# Fitting a nanobody to a VapC toxin

The target is a bacterial VapC family toxin from a type II toxin-antitoxin system. Its binding site spans helices and adjoining loops, mixing aromatic and acidic side chains.

Target sequence: MRYLLDTHTLLWWIDGQPLSEEANKVLEDFGNDVLVSVVSRWEISIKESKGRLQPPSDLPELIADSGFDVLPVRWAHARRISELPPHHLDPFDRMLVAQAMEESCVILSRDPHLGAYDVDVVRA

Starting nanobody: QLQLVESGGGLVQAGGSLRLSCTASGSTAQAGWFRQGPGKEREFVAVISGAFGRTYYVDSVKGRFTISRDNAKNTLYLQMNSLKSEDTAVYYCAAKRKYDPTRTYWGKGTRVTVSS

Structure prediction before any mutation:
Amino acid sequence: MRYLLDTHTLLWWIDGQPLSEEANKVLEDFGNDVLVSVVSRWEISIKESKGRLQPPSDLPELIADSGFDVLPVRWAHARRISELPPHHLDPFDRMLVAQAMEESCVILSRDPHLGAYDVDVVRA
Amino acid sequence: QLQLVESGGGLVQAGGSLRLSCTASGSTAQAGWFRQGPGKEREFVAVISGAFGRTYYVDSVKGRFTISRDNAKNTLYLQMNSLKSEDTAVYYCAAKRKYDPTRTYWGKGTRVTVSS
């Protein structure tokens, strides 16, 4: 099964915060592909530039050490955004939803607003 | 190509302890232990992630087994305490490589037999 972390779930993982039992079962299963979107890196960079977030300097190494794969933005991901219903204003979350649809991923998140989209969500 | 070699299996009395080792030929990301008992499917035992050394265990071994690793030696450990006959199995080391997490590599296994 393929799983996509939202930005907050990635940050909680990196910061060592506890995750839900269900999320832990996903992450412990070697048969699962766990993806981190470049969009999450982009969101983190914006917050860092505004002084609202200080990510660890070794963030790419921490992602690699976790066995997560990096998901780039593809043309198909960007195109699918035009087909999303207007439930949500956050452009980062809309891109993550579009990527999850195109890549057939389940999203790990605590954001209840993602339930409005046609994607599967596992509570982080 | 990642090579994994387990060691430390053997015969041990119920209630005893054993430490398994798994040496990797290179750096690993997520790494863990699985086991296959007689006539059973292979089951998850424990996993350790590189990010903060997070560990996860199957319920039947929580509090008795401890997974750890030494990244400088590329070696994964499983400390097994309070062993029960139900722990009798072939124990397999498994790992994913950094920067190529789509493939899981497996060792050949080491046999643990717990006598009553």
């Amino acid at each position: 099964m393929r799983y996509l972390l939202d930005t907050h779930t990635l940050l909680w993982w990196i910061d060592g915060q506890p995750l839900s039992e269900e999320a832990n079962k996903v992450l412990e299963d070697f048969g699962n592909d766990v993806l981190v979107s470049v969009v999450s890196r982009w969101e983190i960079s914006i917050k860092e530039s505004k002084g609202r977030l200080q990510p660890p300097s070794d963030l790419p190494e921490l992602i690699a050490d976790s066995g997560f794969d990096v998901l780039p933005v593809r043309w198909a991901h960007a195109r699918r955004i035009s087909e999303l219903p207007p439930h949500h204003l956050d452009p980062f979350d809309r891109m993550l939803v579009a990527q999850a649809m195109e890549e057939s991923c389940v999203i790990l998140s605590r954001d209840p607003h993602l339930g409005a989209y046609d994607v599967d969500v596992v509570r982080a | 190509q990642l090579q994994l070699v387990e060691s430390g299996g053997g015969l041990v009395q119920a209630g005893g302890s054993l430490r398994l080792s798994c040496t990797a030929s290179g750096s690993t990301a997520q790494a863990g232990w699985f086991r296959q008992g007689p006539g059973k499917e292979r089951e998850f035992v424990a996993v350790i992630s590189g990010a903060f050394g997070r560990t996860y265990y199957v319920d039947s071994v929580k509090g008795r087994f401890t997974i750890s690793r030494d990244n400088a030696k590329n070696t994964l450990y499983l400390q097994m305490n309070s062993l029960k006959s139900e722990d009798t199995a072939v124990y397999y080391c498994a790992a994913k490589r950094k920067y190529d997490p789509t493939r899981t590599y497996w060792g050949k296994g080491t046999r643990v037999t717990v006598s009553s």

All structures and outcomes here are computed predictions, and real binding may differ. Numbering runs sequentially along each chain, not by an antibody scheme. Every mutation is made in the nanobody and compared with the incumbent, the best design so far.

## CDR2 and the base of CDR3

Q: What does F52I do in CDR2?

A: It is predicted to bind better and becomes the incumbent. The phenylalanine lies against target I14, D15 and G16, whereas isoleucine meets I14 and L62, and binder Y56 gains contact with target W13. A branched aliphatic side chain may suit these nonpolar neighbours better.

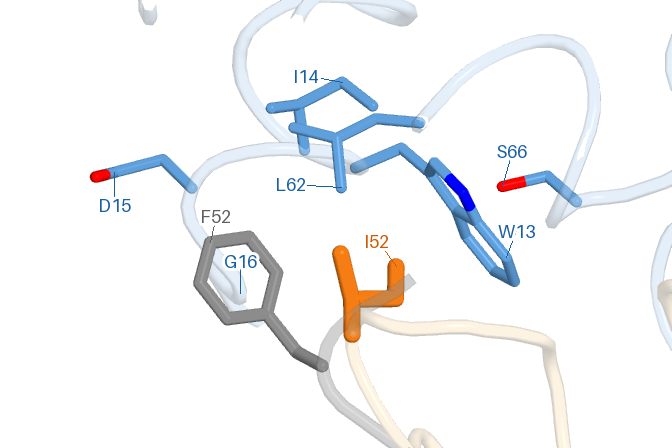
F52I, with the old side chain gray, the new one orange, and target residues including I14, G16 and L62 blue. These views use one predicted model apiece and draw its polar contacts as dashes; only those that persist from model to model count as bonds in the text.

Q: How does A94M fare at the base of CDR3?

A: It is far inferior by the score, so alanine stays. A94 rests against target F30, and with methionine the complex cannot be modelled confidently. There is probably no room for the longer side chain.

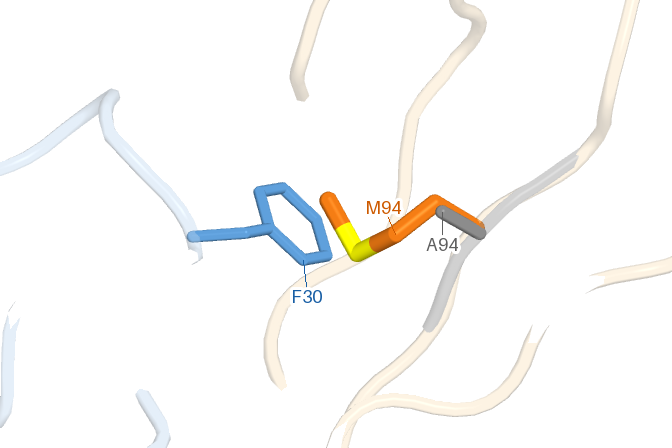
A94M laid onto the earlier design's pose, beside target F30.

## CDR1, between target F30 and D65

Q: What follows from A29G?

A: It is expected to reduce affinity and is dropped. Alanine touches target D65, which glycine hardly reaches. Binder K98 also loses its salt bridge to D65, and binder K96 its hydrogen bond to the target F30 backbone, suggesting that a more flexible loop unsettles its neighbours.

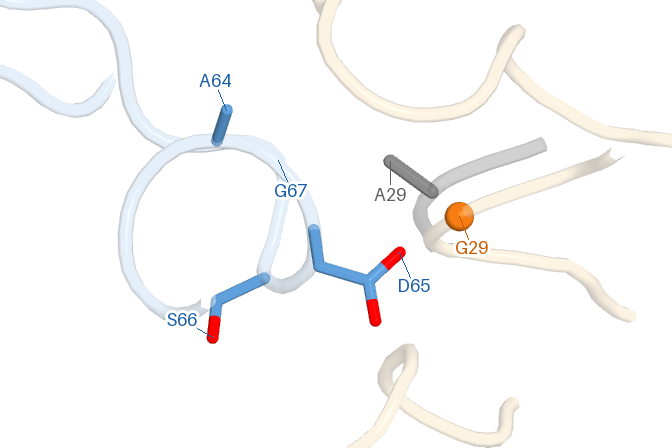
A29G near target A64, D65, S66 and G67.

Q: And Q30I, one position along?

A: The score is about level, so the incumbent stands. Glutamine hydrogen-bonds to the backbone of target L27; isoleucine trades that for contact with target S66, while keeping F30 and a backbone bond to D65. Gains and losses here and elsewhere may cancel.

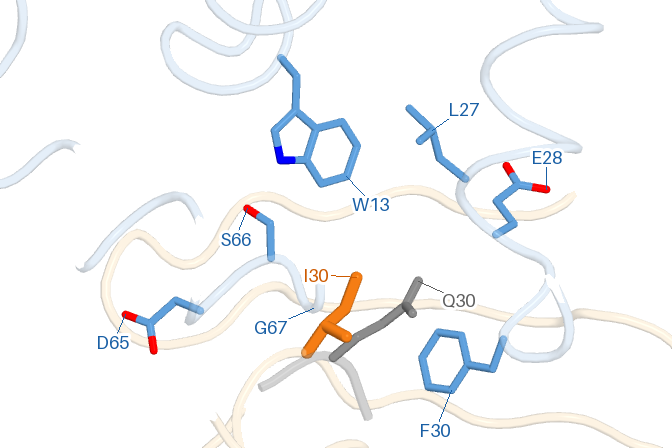
Q30I among target L27, F30, D65 and S66.

Q: What happens with A29R?

A: This variant is predicted to bind far worse and is set aside. Alanine's neighbour, target D65, could in principle pair with arginine, yet no reliable binding arrangement emerges. Bulk probably outweighs any charge attraction.

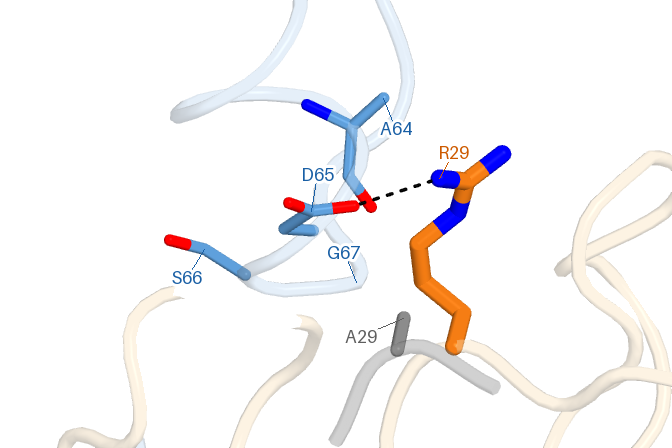
A29R beside target A64 through G67.

Q: How does G32V, at the end of CDR1, compare?

A: By the score it is greatly inferior, and glycine remains. G32 only grazes target F30, but valine leaves the nanobody without a dependable placement. Glycine may matter for the space it leaves around the ring.

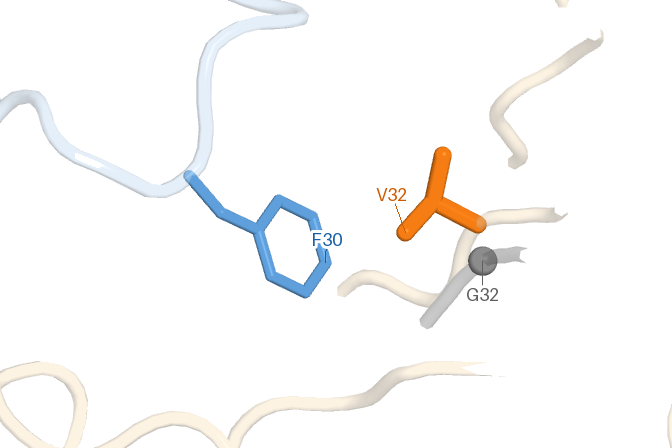
G32V and target F30.

## The loops around target I14, D65 and F30

Q: What is the effect of I52N in CDR2?

A: Reduced affinity is expected, so isoleucine is kept. Its contacts with target I14 and L62 give way to a faint brush against W13 and I14, and binder Y56 loses target W13. The polar amide seems to gain little in exchange here.

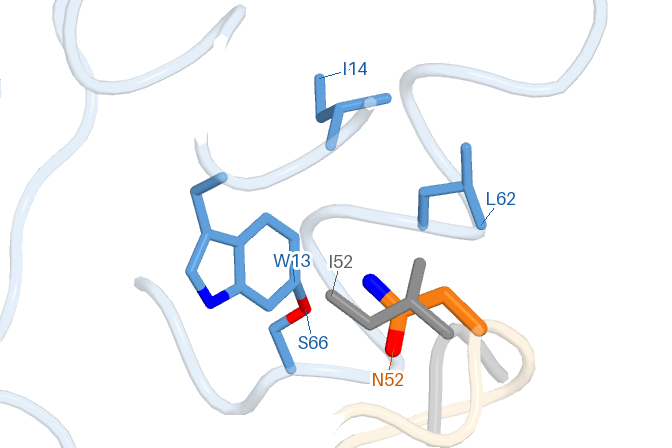
I52N with target W13, I14, L62 and S66.

Q: What about K98N in CDR3?

A: It is predicted to bind worse and is not kept. Lysine lies along target A64 and forms a salt bridge with D65; asparagine offers only a hydrogen bond to D65, and binder Y99 loses target A64. Both reach and charge probably count on this acidic helix.

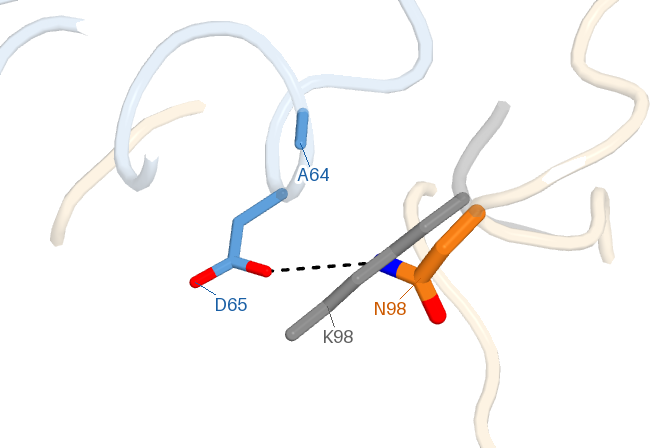
K98N facing target A64 and D65.

Q: Where does Q30M leave CDR1?

A: This step is superior by the score and joins F52I in the incumbent. Methionine gives up the hydrogen bond to target L27, retains F30 and the D65 backbone bond, and adds contact with E28. Since isoleucine makes little difference here, a long, flexible shape may matter beyond hydrophobicity alone.

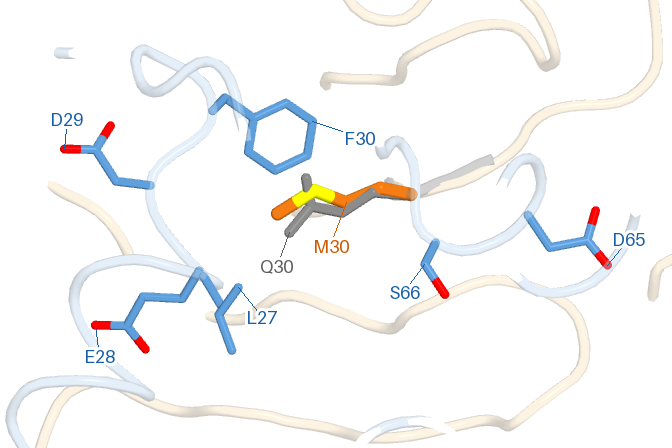
Q30M among target L27, E28, F30 and D65.

## CDR2, around target W13

Q: What comes of R54S?

A: It is expected to reduce affinity sharply, so arginine stays. R54 lies over target W13 and G16 and hydrogen-bonds to the backbones of G16 and Q17. Serine is presumably too short to do the same, and its complex is too uncertain to interpret.

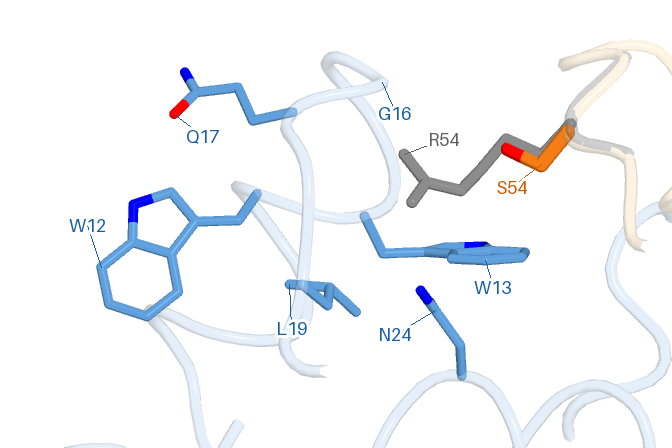
R54S near target W12, W13, G16 and Q17.

Q: How does I52N behave with M30 in place?

A: Predicted binding is essentially unchanged, and the incumbent keeps isoleucine. In this background I52 touches target W13, while asparagine hydrogen-bonds to the backbones of W13 and I14. New polar contacts elsewhere, including a salt bridge from binder K98 to target E61, may also compensate. The same mutation can fare differently in different backgrounds.

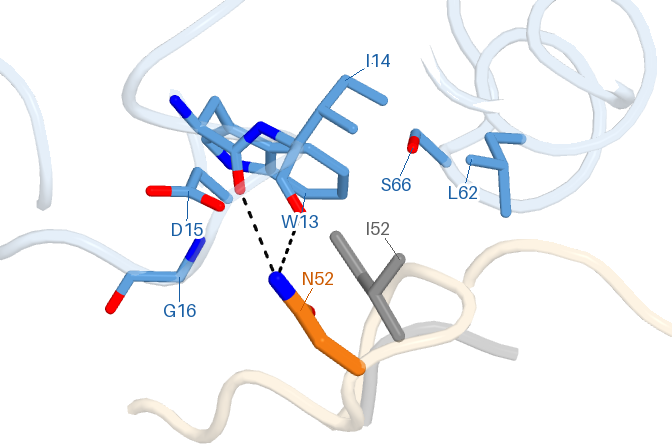
I52N with target W13, I14, D15 and G16.

Q: What does S49I do?

A: It is predicted to bind far better and is carried forward with F52I + Q30M. Serine touches target W13; isoleucine spans W13 and S66, plausibly filling a gap between them. Binder R54 and K96 gain hydrogen bonds to the backbones of target W12 and N32, respectively. The gain comes even though binder I52 and Y56 lose target W13, and binder F44 loses target E28.

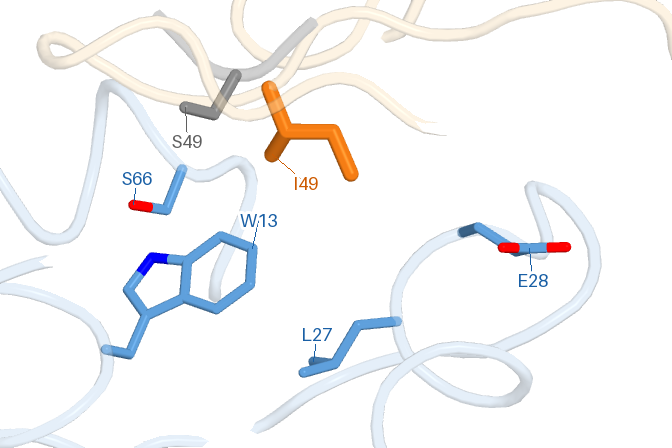
S49I amid target W13, L27, E28 and S66.

Q: And G50L, next door?

A: The result is far inferior by the score, so glycine is retained. Leucine keeps the backbone hydrogen bond to target D65 and adds packing there, but binder R54 loses its bond to target W12 and its contact with G16. The added bulk may shift the loop.

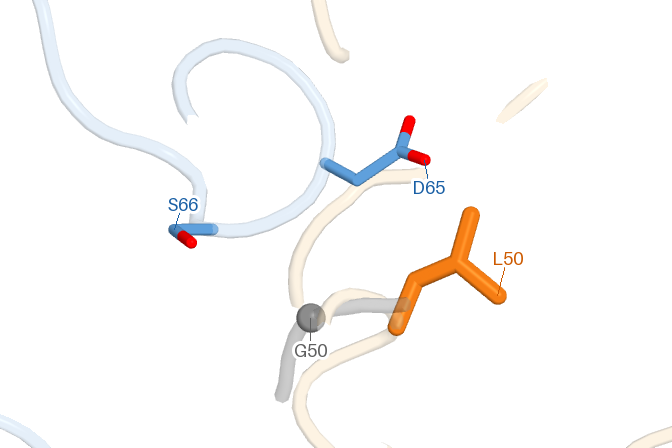
G50L beside target D65 and S66.

Q: How does I49L, a swap between isomers, turn out?

A: It is predicted to bind worse, leaving isoleucine in place. Leucine keeps target W13 but loses S66, although binder F44 regains target E28. With size unchanged, the position of the branch is the likely cause.

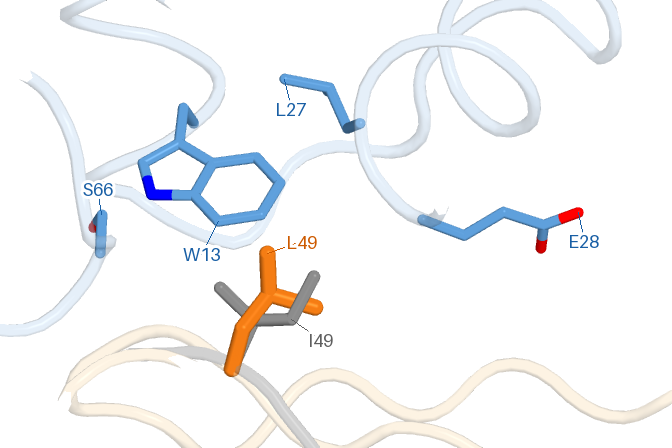
I49L amid target W13, L27, E28 and S66.

Q: What follows from Y56S?

A: Expected affinity hardly moves, and the incumbent is unchanged. Tyrosine hydrogen-bonds to target N24 and rests against N24 and E28. Serine bonds to E28 instead, while binder M30 and I49 pick up target D29 and E28, respectively, perhaps making up for the missing ring.

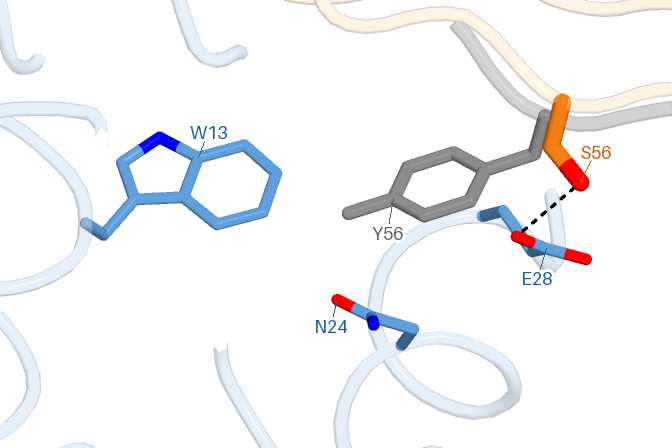
Y56S with target W13, N24 and E28.

Q: How does R54L compare?

A: A large reduction in affinity is expected, and arginine is kept. Leucine still touches target W13, but loses G16 and the hydrogen bonds to the backbones of W12, W13 and Q17. Nonpolar contact alone apparently cannot replace arginine's donors, which suit the free carbonyls at a helix end.

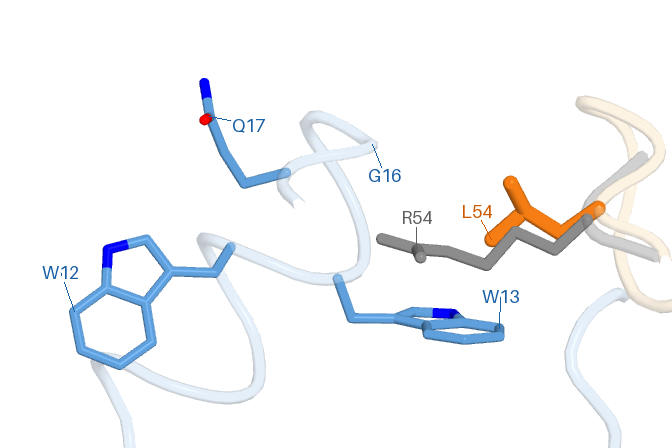
R54L near target W12, W13, G16 and Q17.

## The whole interface

The best design of the series is Q30M + S49I + F52I, which is predicted to bind far better than the starting nanobody.

Final sequence: QLQLVESGGGLVQAGGSLRLSCTASGSTAMAGWFRQGPGKEREFVAVIIGAIGRTYYVDSVKGRFTISRDNAKNTLYLQMNSLKSEDTAVYYCAAKRKYDPTRTYWGKGTRVTVSS

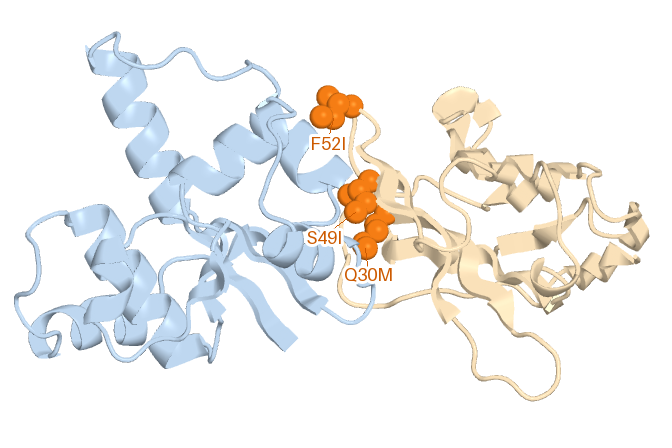
The final complex, with the target pale blue, the nanobody pale orange, and the side chains that differ from the start as orange spheres.

The predictions favor close nonpolar packing around two target aromatics, F30 and W13. Binder M30, F34, V47, A94, K96 and T104 surround F30, with methionine preferred to glutamine or isoleucine at position 30. Against target W13 and S66, binder position 49 favors isoleucine over serine or leucine.

They also favor long, basic side chains at two binder positions: arginine at 54, which bonds to the target backbone around W13, and lysine at 98, which pairs with target D65. Binder position 56 accepts tyrosine or serine. Position 52 depends on context: isoleucine outranks phenylalanine and equals or outranks asparagine, yet makes no notable contact in the final model.

The changes to avoid, by these predictions, are replacing binder R54 with a short or nonpolar residue and adding bulk at binder A29, G32, G50 or A94. Position 29 also does worse without its methyl group. A small residue with little contact is not necessarily a gap waiting to be filled.